Biochemist: The target is a HicB family antitoxin from a type II toxin-antitoxin system of Lactobacillaceae: MKYLYYALFTENEQGQYEVEFPDFSPHVATFGNNMSDALKMARDALSGYLLVLEDPDDSLPPTTPPGKITIPQNSLLIPIEVDTTLAREREENILVKKR

The starting binder is a nanobody, numbered sequentially along its chain: QVQLVESGGGLVQAGGSLRLSCAASGFTSRLSADAWFRRAPGKEREFVAAIRAYDDYTYYTDSVKGRFTISRDHAKNTVSLQMNSLRPEDTAVYYCARTKVFGSTPRAEYYDYWGQGTRVTVSA

Computed backbone of the complex, before any changes:
């Protein structure tokens, strides 16, 4: 399935971009050493977490509209879209015991 | 209760290697991550490396990338930090920490459990 959630990206003193997801706070957080890396890590963390929640019919929080998300000073609000069908297929191709 | 105990610190010459271990006791979760932080004299703690339990994905701060390797032994519930090509600026007390936050974050305040630290001294 495809999901979209908004992430907050905050640059720290080391030039890393810290990433957190308000809809999953405080349970999902990651970082990248630059913006491109942080985008990759944000998608990876969101996909991994959703795979854990999705598979036993767990309730997922609805996506908070971007206009209702408080954006801290020095933070960027970035939409992160992932496809758990593709992420699940990639995980299955690595695992020995599927099918 | 999670307890973390570091070992493997010591004195080593520049260019040398050390392997740190963190023995964990207590429950683990696929949603957790373990990390190494370090505190040099007169500095605040800084993030070094992390490994998440879900798939053992690893994260490194740039200054140690290519020199340090974090790894996990799931059977022994231990996390290790192999430190190669050590430099005097790697001198610090190294702390093992665990968070219940999925992913890996360099923010120390997200880590709920901390070891007491192991001292690494790298001499010229």
């Amino acid at each position: 399935m495809k999901y979209l959630y908004y992430a907050l990206f905050t640059e720290n003193e080391q030039g890393q971009y810290e990433v957190e997801f308000p809809d999953f706070s405080p349970h999902v957080a990651t970082f990248g050493n630059n913006m491109s890396d942080a985008l990759k890590m944000a998608r990876d963390a969101l996909s991994g977490y959703l795979l854990v929640l999705e598979d036993p019919d767990d309730s997922l929080p609805p996506t908070t509209p971007p206009g209702k998300i408080t954006i801290p000073q020095n933070s960027l609000l970035i939409p992160i879209e992932v496809d758990t069908t593709l992420a699940r297929e990639r995980e299955e191709n690595i695992l020995v015991k599927k099918r | 209760q999670v307890q973390l105990v570091e070992s493997g610190g010591g004195l080593v010459q520049a260019g040398g290697s050390l392997r740190l271990s963190c023995a964990a006791s207590g429950f683990t979760s696929r949603l957790s991550a373990d990390a190494w932080f370090r505190r040099a004299p007169g500095k605040e703690r800084e993030f070094v490396a992390a490994i998440r339990a879900y798939d053992d994905y690893t994260y490194y701060t740039d200054s140690v990338k290519g020199r340090f390797t974090i790894s996990r032994d799931h059977a022994k519930n231990t996390v290790s930090l192999q430190m190669n090509s050590l430099r005097p600026e790697d001198t610090a007390v190294y702390y093992c920490a665990r968070t219940k936050v999925f992913g890996s974050t360099p923010r120390a305040e997200y880590y709920d459990y901390w070891g007491q630290g192991t001292r690494v001294t790298v001499s010229a």

Where do they meet?

Structural biologist: The site spans target strand residues, including E18, E20 and A29 to F31, nearby loops, and helical residues such as M41, D44, Y49, V52 and E91. Every structure and change in binding I describe is computed, not measured.

Biochemist: State whether S104→Y in the binder's CDR3 is favourable or unfavourable. The serine shares a backbone hydrogen bond with target A29.

Structural biologist: Unfavourable, by prediction. The candidate has no reliable placement on the target, so I can only infer that a tyrosine ring is too bulky where the two backbones meet.

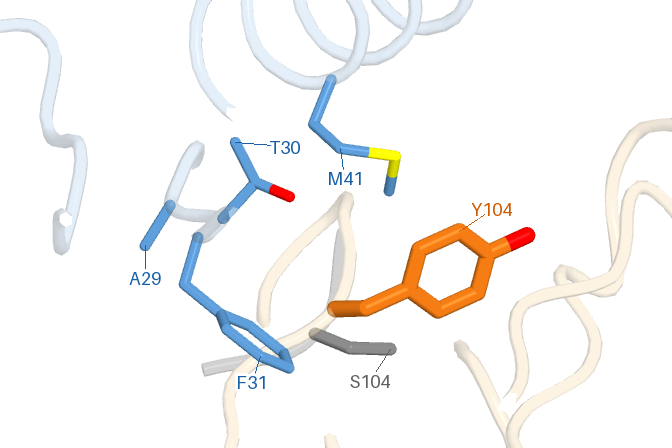
S104→Y, with the old side chain gray, the new one orange, and target A29, T30, F31 and M41 blue. These views use one predicted model apiece and draw its polar contacts as dashes; the discussion ignores those that don't recur across predictions.

Biochemist: Binder F102 lies against target A45, G48 and Y49, and its backbone pairs with H27 and A29. Could F102→A boost binding?

Structural biologist: No, predicted binding falls sharply, and the binder's position becomes uncertain. Alanine can make the same backbone bonds, so the likely loss is the ring covering the helix, where target G48 leaves room for a large neighbour.

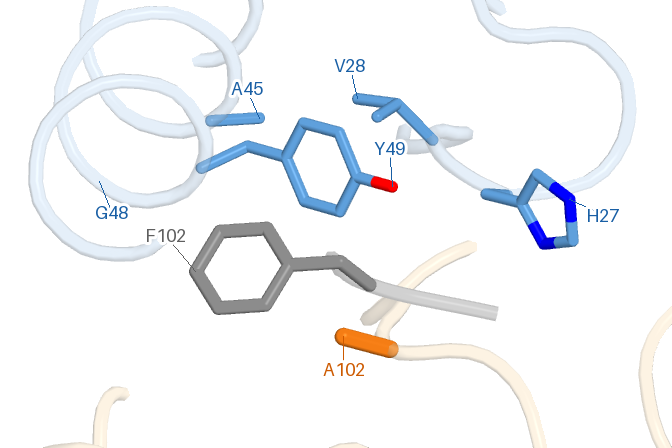
F102→A laid onto the earlier pose, with target H27, V28, A45, G48 and Y49.

Biochemist: Comment on R52→A with G103→R. In CDR2, R52 forms a salt bridge with target D44, while binder G103 just grazes target A29 and T30.

Structural biologist: The pair is predicted to disfavour binding strongly, and no dependable complex emerges. Losing the charge pair could be responsible, as could forcing arginine into a glycine's space; their effects cannot be separated.

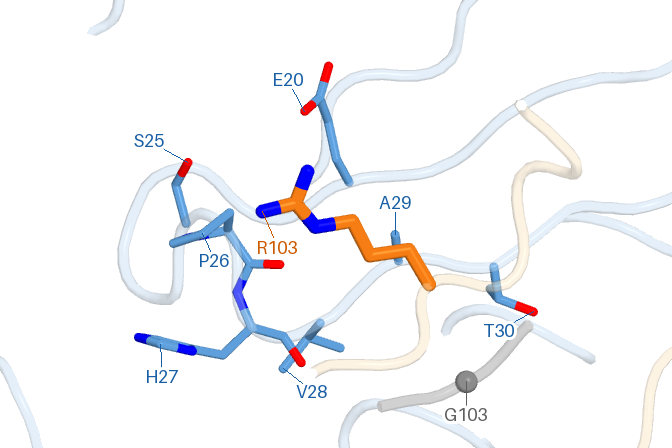
G103→R laid onto the earlier pose, with target E20 and S25 through T30.

Biochemist: Is R52→S with Y54→W favourable or unfavourable? That changes the same salt-bridging arginine, plus a tyrosine that touches target V52 and hydrogen-bonds to E91.

Structural biologist: Unfavourable in the prediction, with the arrangement unresolved. Serine lacks the positive charge and tryptophan lacks the hydroxyl, so either may weaken the binder's hold on these acidic residues.

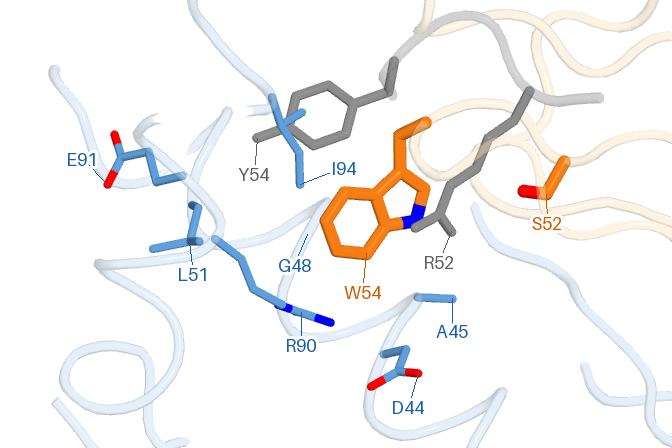
Y54→W and R52→S, with target D44, A45, G48, L51 and E91.

Biochemist: Could L31→Y with Y110→L raise affinity? L31 in CDR1 rests on target Y49 and V52; Y110 in CDR3 hydrogen-bonds to target E20 and touches A29.

Structural biologist: No, modelled binding weakens. Binder Y31 keeps only V52, L110 has no lasting contact, and binder T105 loses its packing against A29. Leucine cannot replace tyrosine's hydrogen bond, but poorer fit at position 31 may matter too.

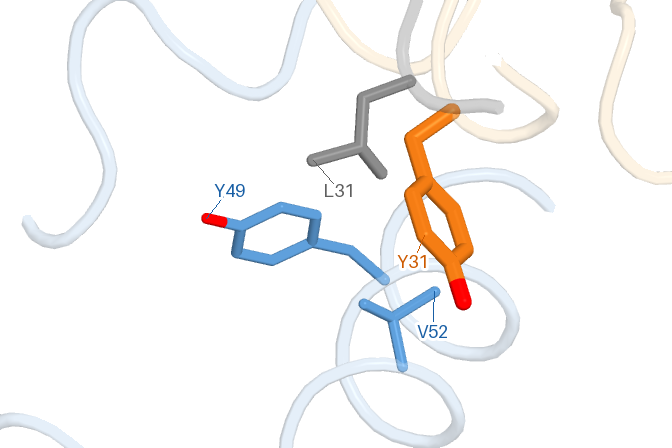
L31→Y beside target Y49 and V52.

Biochemist: Comment on Y54→G alone, at the tyrosine that meets target V52 and E91.

Structural biologist: It heavily disfavours predicted binding, leaving no trustworthy pose. Glycine removes both ring and hydroxyl and makes the loop more flexible, any of which could contribute. The starting design remains the running best.

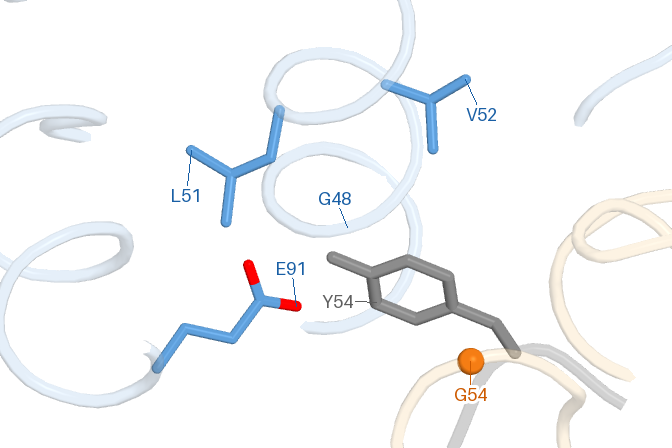
Y54→G with target G48, L51, V52 and E91.

Biochemist: Next door, binder D55 has no consistent target contact. State whether D55→N is favourable or unfavourable.

Structural biologist: Favourable, as computed, and it becomes the running best. N55 hydrogen-bonds to target E91. The likely reason is that an amide of about the same size can donate a bond to glutamate, while removing a negative charge near an acidic surface.

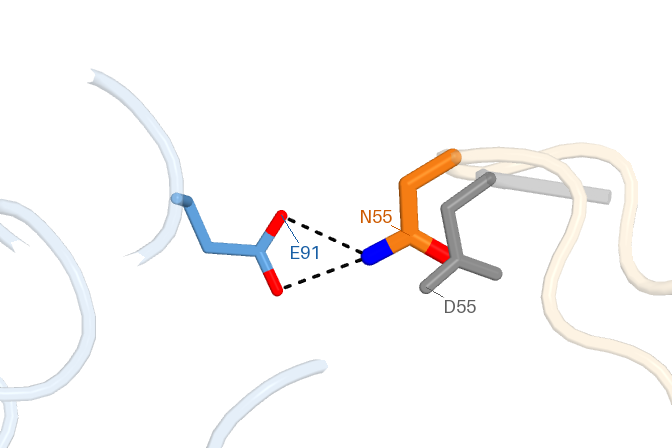
D55→N with target E91.

Biochemist: Binder V101 sits against target V28 and A29. Could V101→I strengthen binding?

Structural biologist: No, it is expected to reduce binding. Isoleucine touches the same residues, and binder S104 even gains a backbone bond to target T30. The contacts do not explain the decline.

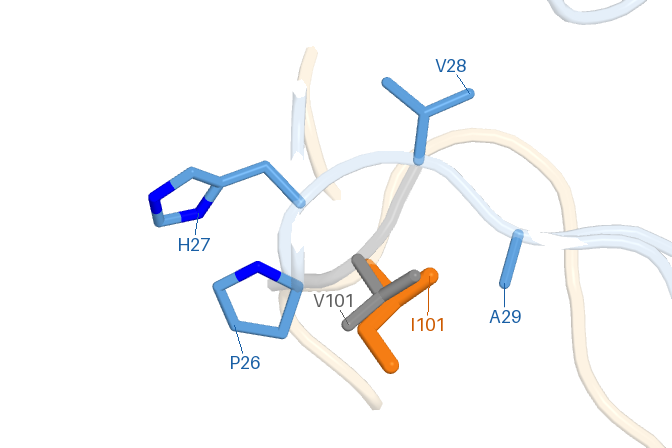
V101→I with target P26, H27, V28 and A29.

Biochemist: Comment on N55→D with T105→S. The asparagine bonds to target E91, and the threonine now only brushes target A29.

Structural biologist: Together they disfavour modelled binding. D55 loses the E91 bond, S105 skims target F31, and binder Y57 stops packing against target D44. Undoing the earlier gain could be explanation enough, so the serine's own effect is unclear.

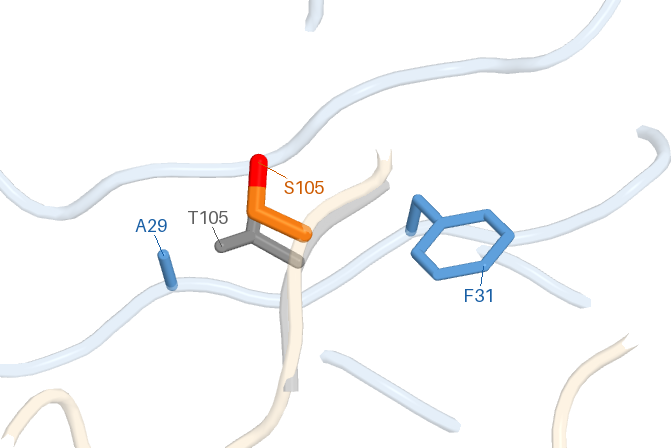
T105→S with target A29 and F31.

Biochemist: Is Y57→N with S104→A favourable or unfavourable? In the running best, Y57 leans on target D44 and S104 pairs with the backbone of target A29.

Structural biologist: Neither; the prediction looks neutral, and the pair is not kept. Binder N57 and Y59 both hydrogen-bond to D44, while A104 preserves the backbone pairing. New polar contacts may simply offset lost ring packing.

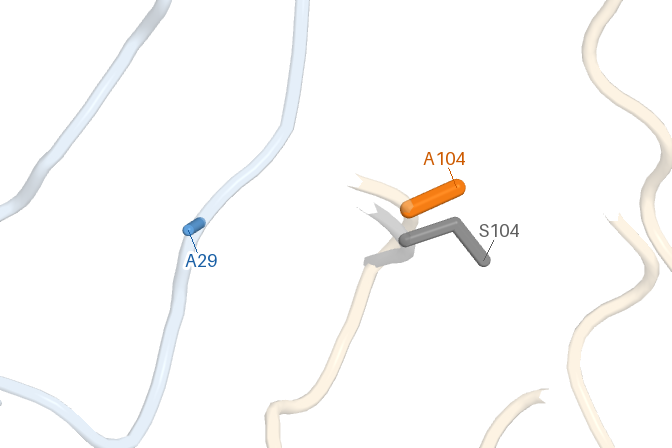
S104→A with target A29.

Biochemist: Could Y57→R with Y59→T boost binding? Besides Y57 on target D44, this involves the CDR2 tyrosine covering target F31 and M41.

Structural biologist: Yes, predicted binding improves, and both mutations enter the running best. R57 lies against D44 and forms a salt bridge with it. T59 keeps F31 but loses M41, and binder S104 loses its backbone bond to target A29. The new charge pair plausibly outweighs those losses, though neither mutation is tested alone.

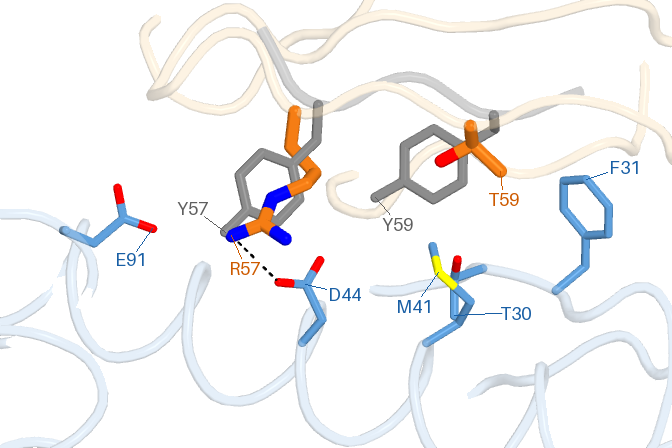
Y57→R and Y59→T with target F31, M41, D44 and E91.

Biochemist: Comment on G103→A with R107→L. The glycine's backbone now bonds to target T30, and the arginine lies along target E18 in a salt bridge.

Structural biologist: They disfavour computed binding by a wide margin, and the candidate finds no convincing placement. Leucine cannot pair with the acid, and even a methyl group at 103 may crowd the target strand. Either could dominate.

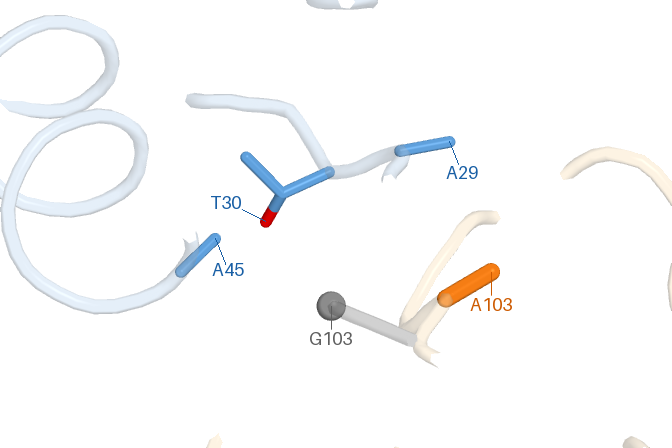
G103→A with target A29, T30 and A45.

Biochemist: State whether T59→Y with S104→A is favourable or unfavourable. T59 contacts target F31, while S104 now only skirts target A29, T30 and F31.

Structural biologist: Favourable by prediction, so this is the new running best. Y59 again covers F31 and M41, and A104 restores the backbone bond to A29. Binder F102 also reaches target V52, although T105 slips off A29. I infer that the restored ring complements R57 and that alanine suits the close backbone pairing, but the credit belongs to the pair.

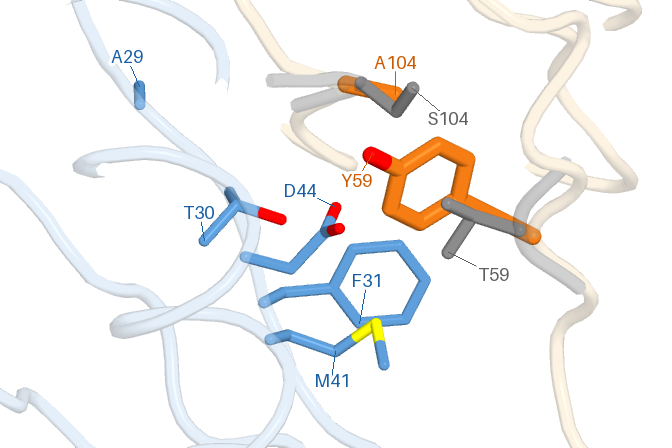
T59→Y and S104→A with target A29, T30, F31, M41 and D44.

Biochemist: Could L31→I with A104→G improve affinity? The leucine touches target Y49 and V52, and the alanine holds that backbone bond to A29.

Structural biologist: No, expected binding drops steeply. I31 makes no stable contact, G104 only grazes target A29 and F31, and binder N55 loses target E91, though binder R52 gains packing against target A45. Lost hydrophobic contact and a looser CDR3 are both possible causes.

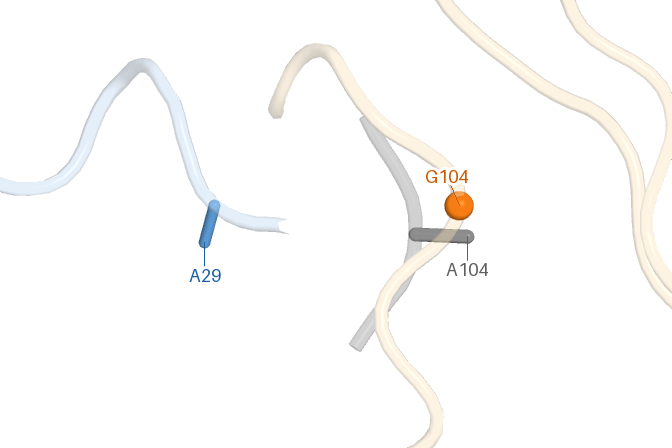
A104→G with target A29.

Biochemist: Comment on L31→I by itself, again replacing the leucine on target Y49 and V52.

Structural biologist: It strongly disfavours predicted binding even alone. Both contacts vanish, although binder T105 regains target A29. Isoleucine branches nearer the backbone than leucine, so shape probably matters here beyond hydrophobicity. The previous candidate's decline therefore need not come from its glycine.

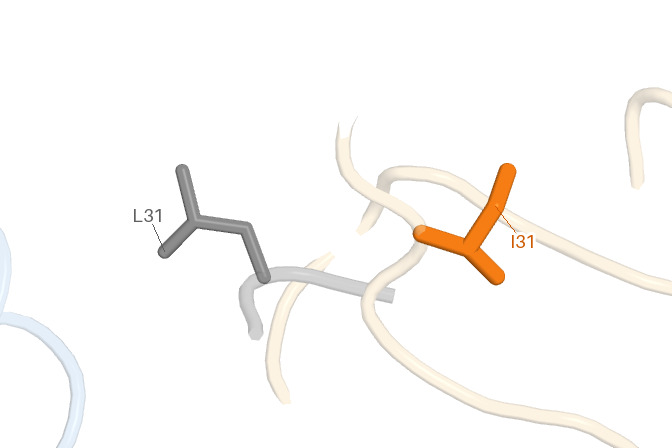
L31→I with the old binder laid onto the new pose and no target residue close enough to draw.

Biochemist: Binder S32 has no persistent contact with the target. Is S32→Y favourable or unfavourable?

Structural biologist: Unfavourable, as modelled. Y32 finds no partner either, while binder L31 loses target Y49, N55 loses its bond to target E91, and R57 loses packing against target D44. The added bulk may shift CDR1 and the neighbouring CDR2.

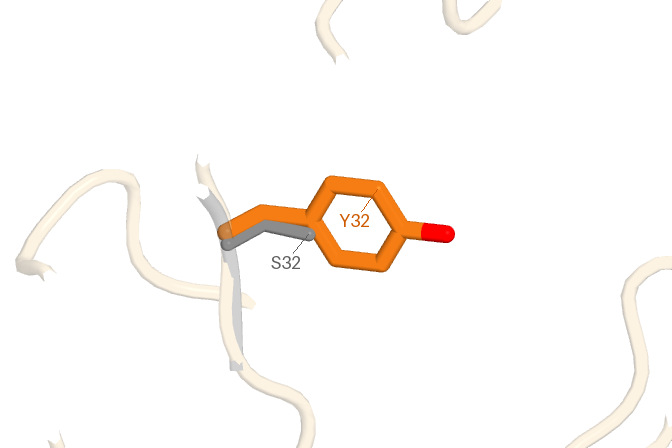
S32→Y, with no target residue near enough to draw.

Biochemist: Could A53→W with N55→D boost binding? Binder A53 makes no regular target contact, and N55 bonds to target E91.

Structural biologist: No, binding is predicted to weaken. W53 gains no steady contact, and D55 gives up the bond and puts a negative charge near target D44, though binder T105 regains target A29. Repulsion fits the earlier results with aspartate here; the tryptophan's share is unknown.

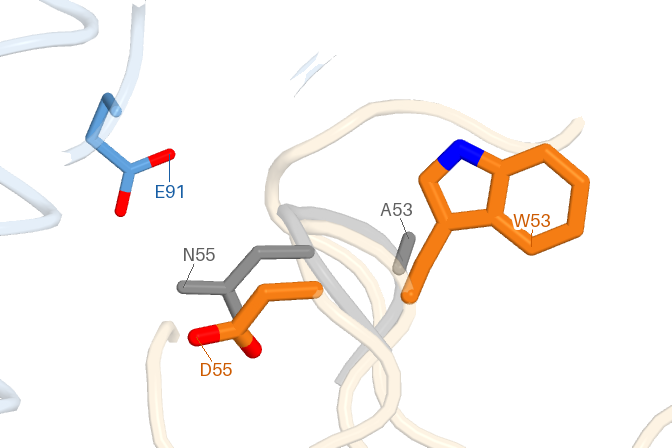
N55→D and A53→W with target E91.

Biochemist: Which design comes out best overall?

Structural biologist: The one carrying D55→N, Y57→R and S104→A, with tyrosine restored at 59: QVQLVESGGGLVQAGGSLRLSCAASGFTSRLSADAWFRRAPGKEREFVAAIRAYNDRTYYTDSVKGRFTISRDHAKNTVSLQMNSLRPEDTAVYYCARTKVFGATPRAEYYDYWGQGTRVTVSA

Its predicted binding is far better than the starting design's, with moderate confidence in the modelled interface.

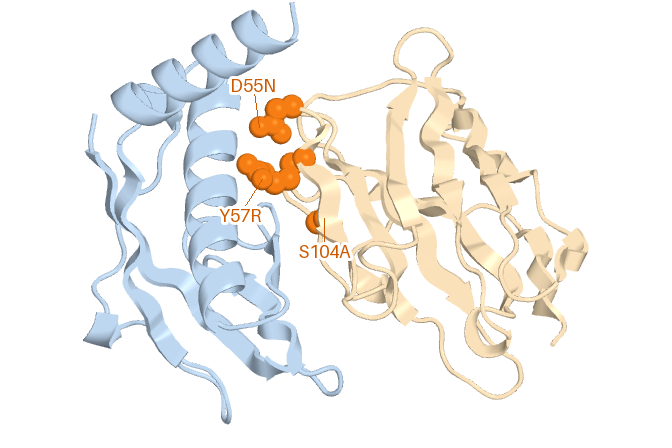
The final complex, with the target pale blue, the binder pale orange, and side chains that differ from the start as orange spheres.

Biochemist: What does this target want from a binder?

Structural biologist: The predictions favour positive charges and hydrogen-bond donors facing its acids: binder R52 and R57 at target D44, N55 at E91, R107 at E18, and Y110 at E20. Of these, only N55 is isolated by a single mutation.

They also favour well-shaped hydrophobic cover for the target helix around G48, Y49 and V52, from binder L31, Y54 and F102; a single replacement at each is very costly. Binder Y59 covers target F31 and M41, valine is preferred to isoleucine at 101, and small residues at 103 and 104 appear to let CDR3 lie against the target strand at A29. Binder F47, Y60 to D62 and P106 add contacts whose importance is untested.

The predictions argue against an acid at binder position 55, isoleucine at 31, bulk at 32 or 104, and stripping the rings from 54 or 102.